The target was the HMA domain-containing protein from Sulfodiicoccus acidiphilus.

Target sequence: MSEFRAELTVTDVTCDRCARRVEEALKSLEGVREVKVELLPSGRALVSLSLTRELGEDLIREALRNASAGTRHNYTILHYTVVG

Starting antibody Fv, numbered sequentially along each chain: VH: EVQLQQSGPELVQPGASVKISCKTSGYTSKAPIVHWVKQSHGKSLEWIGGILIIDGETSYKQSFKDKATLTVDKSSSTAYMELNSLTSEDSAVYYCATVFFKYWGQGTLVTVSA VL: DILLTQSPAILSVSPGERVSFSCRASQSVGSRLHWFQQRINGSPRLLIEYASNLASGIPSRFSGSGSGTDFTLTINSVESEDIADYYCQQRSGHLRTFGSGTKLEIK

Computed backbone of the complex, before any changes:
């Protein structure tokens, strides 16, 4: 089966610690091979996922919510983009 | 495949403005962000800023906030950078690049005549 | 801003030699350090991302290592097509910084 790639814009990811939380949370999901997180100005981040299968957006959203739980942050998906 | 096509070279006079374009293609959906980078002759690369395609939100390196204005035409997936009040120090090649800097435009040479 | 210092400014080597490029950050960037090649009249080309991950389509003679503040790009057997300028880039936090560059010359 072909490898999938998903790219997301996520809000309230403001520092390298937030980026590591997101990386760890998404890496733990079944079917995620690689996670890249890049911080942007204004508290947004770009997330690239290499996947072995499709993941539902709701599963990703829940993982992000759990990663921000107990912090001052609320990681939410702003935009979902498919790369080529 | 993903491609970024920039507008052609510009020869402009001091004090003028110039607007250069970067058309993205090859995404299944629209590119999420376009970055702009300056390279003066014989010098390193310098990040100017970026624009989020979905809503036109911009961010700038502080030194470029009064020099550059980034805009986007979402329907054509084209990003623009306008440089104002040009001086000889603005003479450079200007690149656009995609998320994670994997794809780059071919560069646009801006020459500010003496 | 995080400053990236590349050394040396010029490397001059013979074909087939191993060469290493140094990039030092003014503060820790973790592994968020990336390497680009730029041939004369060309656009920058991504070589290595996240310190050590070879970008798609890049020959295996290129490798990267390091974390924190000290990073190295290595070409294990230089070829004539490797004549170029090499830049490091950091993407820690929200700012993007490029190094001053190292020019590779082939004897």

All structures and effects on binding below are estimates from structure prediction, and none was measured.

## Variant 1: light R32T

Light R32T was predicted to diminish binding. This CDR-L1 arginine had formed salt bridges with target D16 and E23 and hydrogen-bonded to the backbone of target V37. Threonine, short and uncharged, made no lasting contact, and new contacts from heavy T28 and L52 apparently could not compensate.

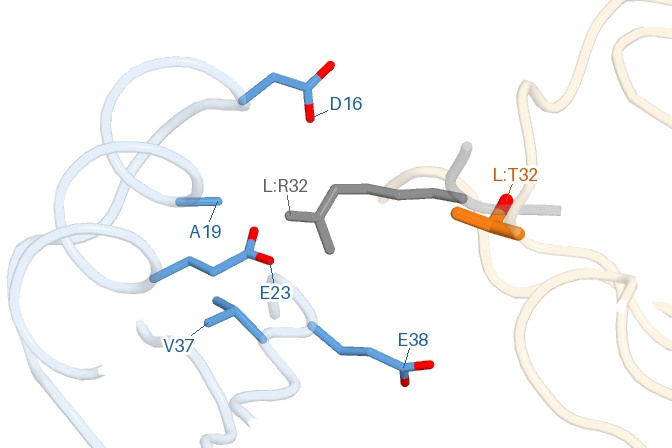
Light R32T near target D16, E23 and V37, with the old side chain gray, the new one orange and target residues blue. In every panel, a dashed line is a polar contact in that particular model; the text goes by what most predictions agree on, which may be fewer bonds.

## Variant 2: light H94Y

With light H94Y, the modelled interaction stayed about the same. The CDR-L3 histidine had rested against target P41, and the larger tyrosine reached target L40 as well, without evident benefit. The starting design remained the baseline.

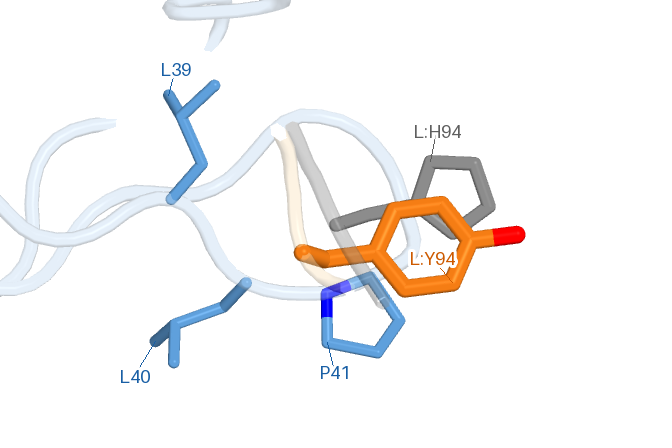
Light H94Y with target L39, L40 and P41.

## Variant 3: light G30S + S92Y + G93T

The predicted effect of light G30S + S92Y + G93T was positive, making this the new baseline. Light positions 30 and 92 had lacked stable target contacts. Now the serine hydrogen-bonded to target R20 and the tyrosine lay against target D16, while light 93 still only grazed target L39. Better coverage of the target helix may have helped, though no single mutation could be credited.

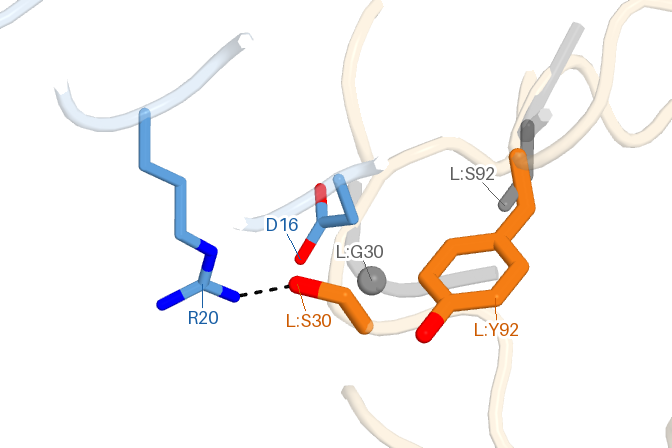
Light S92Y and G30S with target D16 and R20.

## Variant 4: light R96Y

Light R96Y made the modelled interaction weaker. In CDR-L3, tyrosine preserved the arginine's hydrogen bond to the backbone of target L39, but replaced its salt bridge to target E38 with packing and a neutral hydrogen bond. That suggested the positive charge itself mattered beside this glutamate.

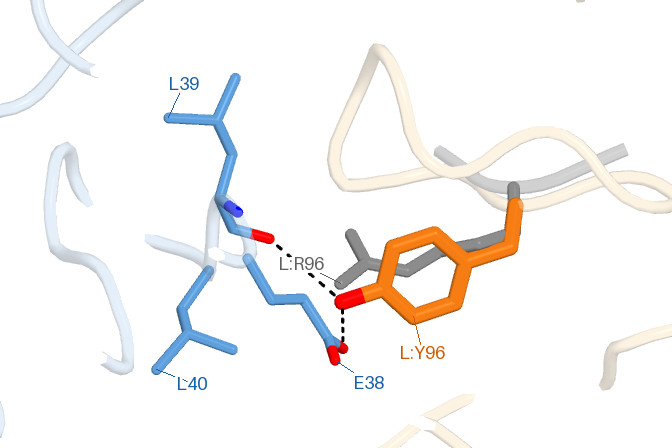
Light R96Y with target E38, L39 and L40.

## Variant 5: heavy A31I

Heavy A31I was predicted to boost binding and joined the baseline. Neither alanine nor isoleucine at this CDR-H1 position touched the target consistently in this comparison, so the contacts did not explain the gain.

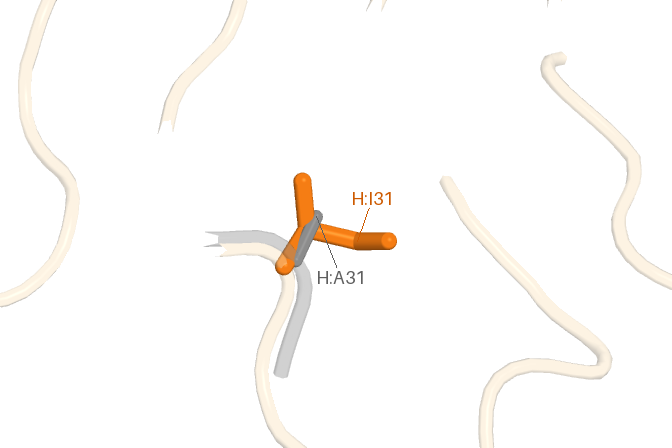
Heavy A31I, with no target residue close enough to be drawn.

## Variant 6: heavy D55N + F101R

For heavy D55N + F101R, the predicted effect was strongly negative. Neutralizing the CDR-H2 aspartate removed its salt bridge with target R44, and nearby heavy E57 lost its hydrogen bond to target S42. In CDR-H3, the phenylalanine had skimmed target E38, whereas arginine found no stable partner. The lost charge pair was a plausible cause, but neither mutation was tested alone.

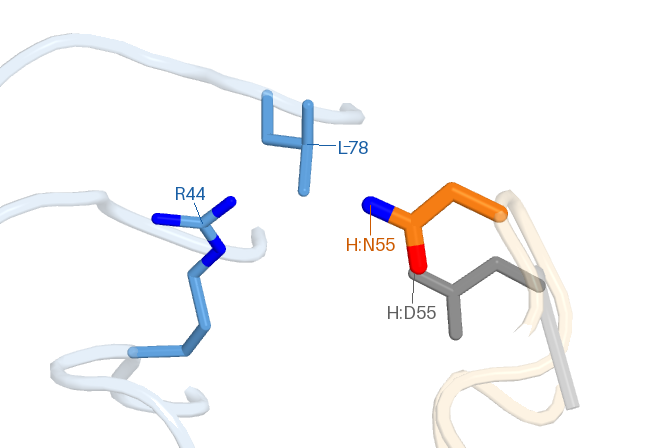
Heavy D55N with target R44 and L78.

## Variant 7: heavy I33V + V99F

The modelled interaction got stronger with heavy I33V + V99F, and both mutations were kept. Their own contacts stayed marginal: heavy 33 with target L40 and L46, and heavy 99 with target E7 and now R5. Elsewhere, heavy L52 gained packing against target T9 and heavy E57 against target R44, while light S30 lost its bond to target R20. The benefit may have come indirectly, through a better-seated CDR-H2.

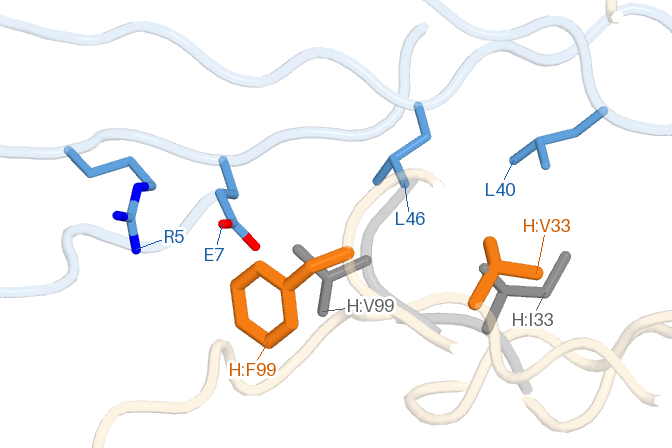
Heavy V99F and I33V with target R5, E7, L40 and L46.

## Variant 8: light H94Y

On this newer baseline, light H94Y was predicted to diminish binding. Histidine already covered both target L40 and P41, so tyrosine added no partner, and heavy E57 lost its packing against target P41. Tyrosine had been neutral earlier, which suggested that its effect depended on the surrounding fit.

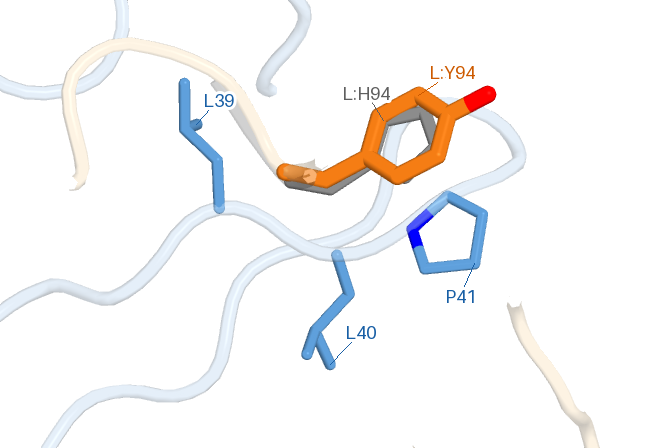
Light H94Y with target L39, L40 and P41.

## Variant 9: heavy I54V

Heavy I54V had a negative predicted effect. Valine still leaned on target H79, as isoleucine had, but heavy L52 lost its packing against target T9. Removing a methylene group may have loosened the fit of CDR-H2.

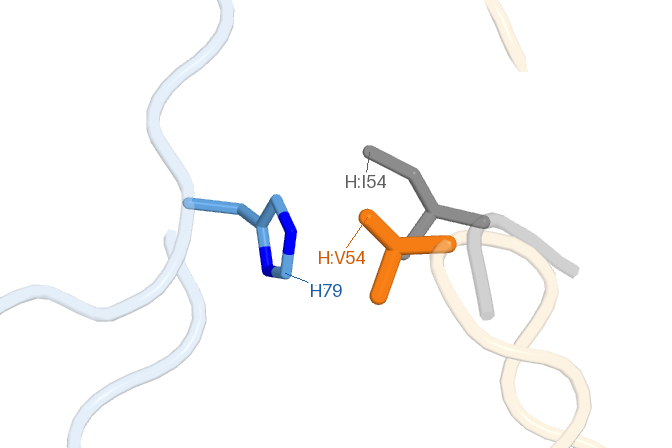
Heavy I54V with target H79.

## Variant 10: light N53K + H94Y

Light N53K + H94Y left the modelled interaction much weaker. The CDR-L2 asparagine had made no stable contact. Lysine formed a salt bridge with target E34 but also sat close to the like-charged target K27. Light 94 kept its partners, target L40 and P41, while heavy E57 lost packing against target P41 and R44. The drop exceeded that for light H94Y alone, so the lysine probably added to it, perhaps through repulsion.

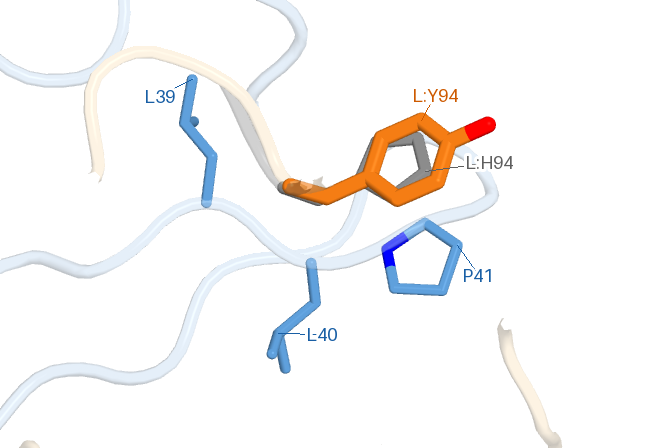
Light H94Y with target L39, L40 and P41.

## Variant 11: light L95I

Light L95I left predicted binding essentially unchanged and was not adopted. Neither isomer engaged the target from this CDR-L3 position, consistent with a harmless conservative swap.

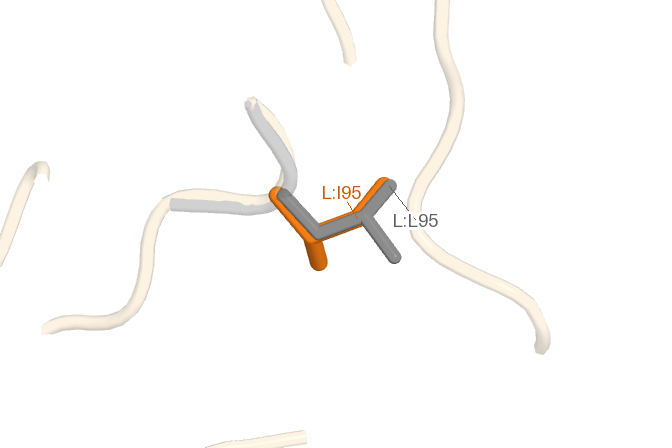
Light L95I, with no target residue near enough to be shown.

## Variant 12: heavy S29G

The predicted effect of heavy S29G was roughly neutral, so the baseline kept serine. Glycine gave up the CDR-H1 hydrogen bond to target E7 and merely brushed target E7 and V83, while light S30 regained its bond to target R20. The bond to target E7 therefore seemed dispensable.

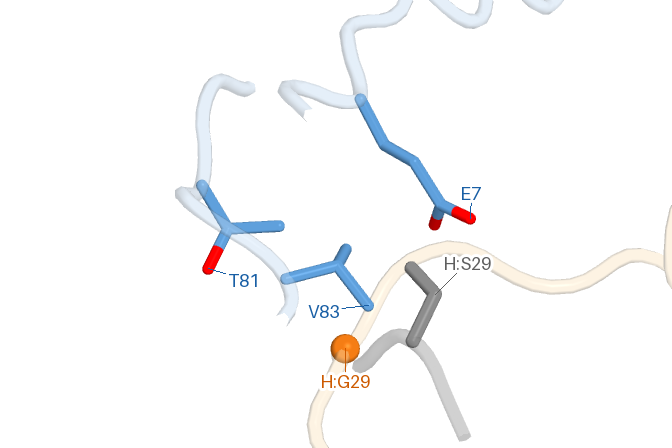
Heavy S29G with target E7, T81 and V83.

## Variant 13: heavy Y27E + V33W, light Y92S

Together, heavy Y27E + V33W + light Y92S were predicted to diminish binding. Heavy 27 lost its aromatic packing against target V83, as did light 92 against target D16. Tryptophan reached target L39, L40 and P41, where valine had hardly touched the surface, but heavy L52 and E57 lost packing against target T9 and R44. Either the missing tyrosines or the added bulk could have been responsible.

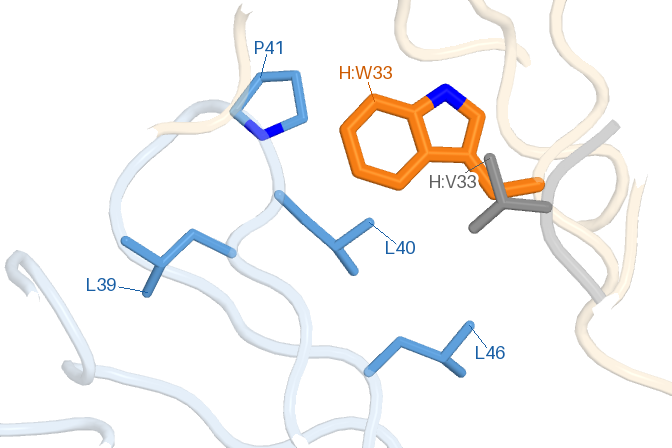
Heavy V33W with target L39, L40, P41 and L46.

## Variant 14: heavy V33A + S59L, light S30A

Heavy V33A + S59L + light S30A had a strongly negative predicted effect. Alanine at heavy 33 lost valine's faint contact with target L40 and L46, and leucine at heavy 59 met target P41 just as serine had. Light 30 lost the hydroxyl that bonded to target D16 in this baseline, and heavy L52 came off target T9. These losses may have added up, but their shares were unclear.

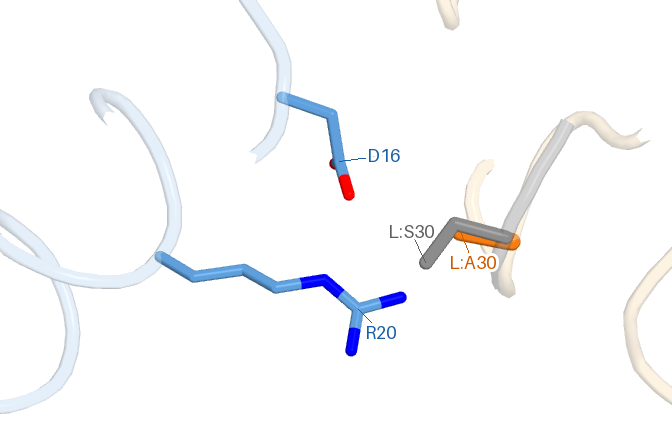
Light S30A with target D16 and R20.

## Variant 15: heavy I31D + F100Q, light R96M

The modelled interaction got far weaker with heavy I31D + F100Q + light R96M. By now, heavy I31 nestled against target E7, L8, L46, H79 and T81, and aspartate replaced that packing with a negative charge beside target E7. Glutamine at heavy 100 kept the phenylalanine's contacts with target K36 and E38 but lost target L46 and S48. Methionine at light 96 lost the salt bridge to target E38 and the backbone bond to target L39. Each change plausibly contributed.

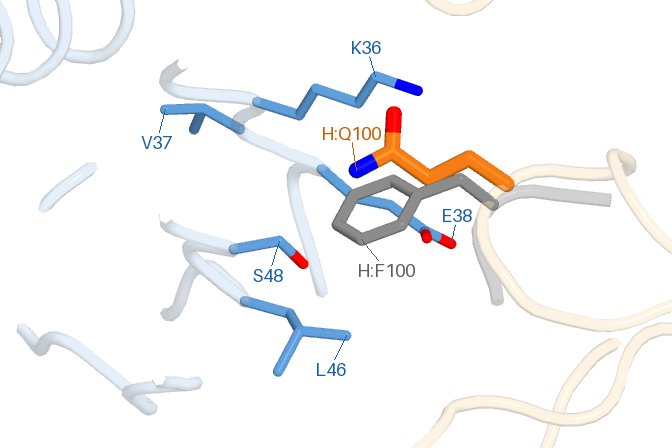
Heavy F100Q with target K36, E38, L46 and S48.

## Variant 16: heavy V33F, light R32Y + R91K

Heavy V33F + light R32Y + R91K was predicted to diminish binding sharply. The variant could not be placed reliably on the target, so its contacts were unknown. Previously, light R32 had paired with target D16 and E23, light R91 had paired with target E38, and heavy V33 had grazed target L40 and L46. Losing the charge at light 32 was a reasonable suspect, given variant 1, though the shorter lysine or bulkier phenylalanine could also have hurt.

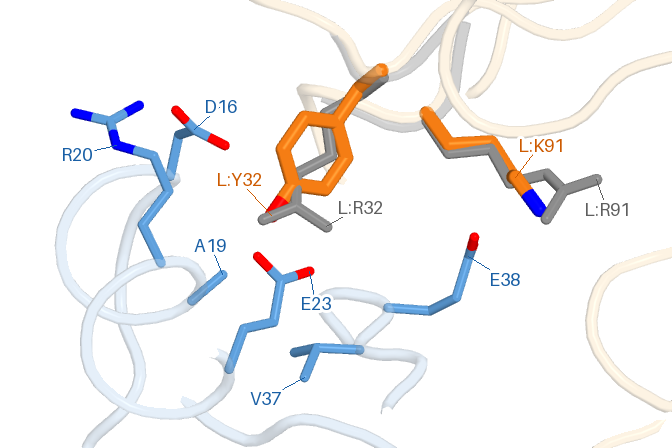
Light R32Y and R91K, laid onto the earlier design's pose, with target D16, R20, E23 and E38.

## Variant 17: heavy F100G

For heavy F100G, the predicted effect was large and negative. The CDR-H3 ring had lain across target K36, E38, L46 and S48, whereas glycine scarcely reached target E38. As a lone mutation, it pointed to this side chain as an anchor on the target's sheet, although glycine may also have loosened the loop.

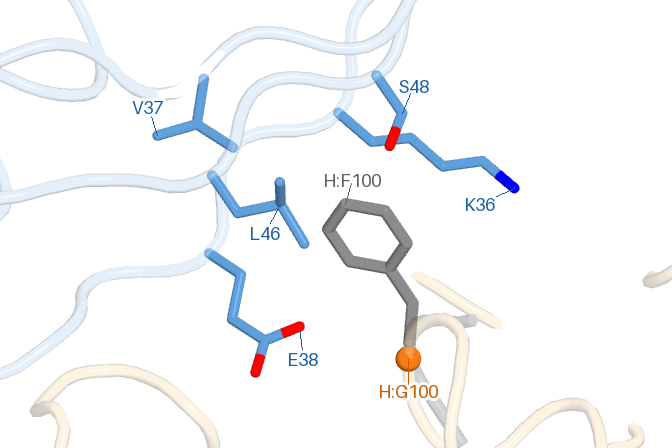
Heavy F100G with target K36, E38, L46 and S48.

## What the target wanted

The best design overall was variant 7, carrying heavy A31I + I33V + V99F and light G30S + S92Y + G93T. Its modelled interaction was much stronger than the starting design's, and its interface was predicted with confidence.

Final sequence: VH: EVQLQQSGPELVQPGASVKISCKTSGYTSKIPVVHWVKQSHGKSLEWIGGILIIDGETSYKQSFKDKATLTVDKSSSTAYMELNSLTSEDSAVYYCATFFFKYWGQGTLVTVSA VL: DILLTQSPAILSVSPGERVSFSCRASQSVSSRLHWFQQRINGSPRLLIEYASNLASGIPSRFSGSGSGTDFTLTINSVESEDIADYYCQQRYTHLRTFGSGTKLEIK

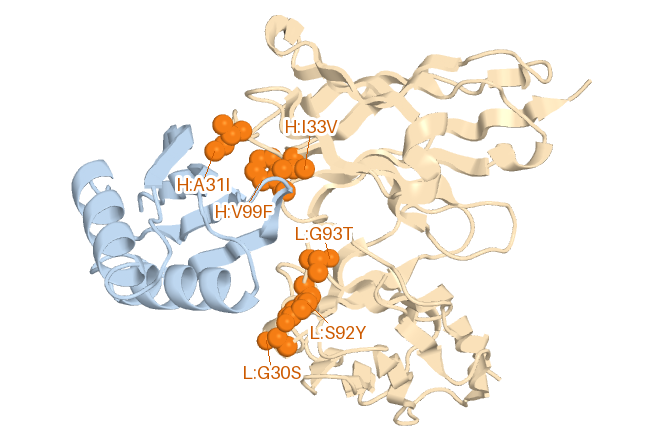
The final complex, with the target pale blue, the binder pale orange and side chains that differ from the start as orange spheres.

The predictions favored a large hydrophobic side chain at heavy 100, with phenylalanine lying on the target's sheet, and arginines at light 32, facing target D16 and E23, and light 96, facing target E38. Single mutations supported each of these, as well as isoleucine at heavy 31 and heavy 54, near target H79.

The evidence was less direct for the other charge pairs: heavy D55 and E57 with target R44, light R91 with target E38, and light E49 with target K36. The same held for serine at light 30 and tyrosine at light 92 against the target helix, and for valine at heavy 33 paired with phenylalanine at heavy 99. Heavy 29 and light 95 tolerated the swaps tried.

The predictions argued against neutralizing the light-chain arginines, shrinking heavy 54 or 100, or enlarging light 94 to tyrosine in the improved interface. More tentatively, they disfavored placing like charges together, as with aspartate at heavy 31 beside target E7 or lysine at light 53 beside target K27.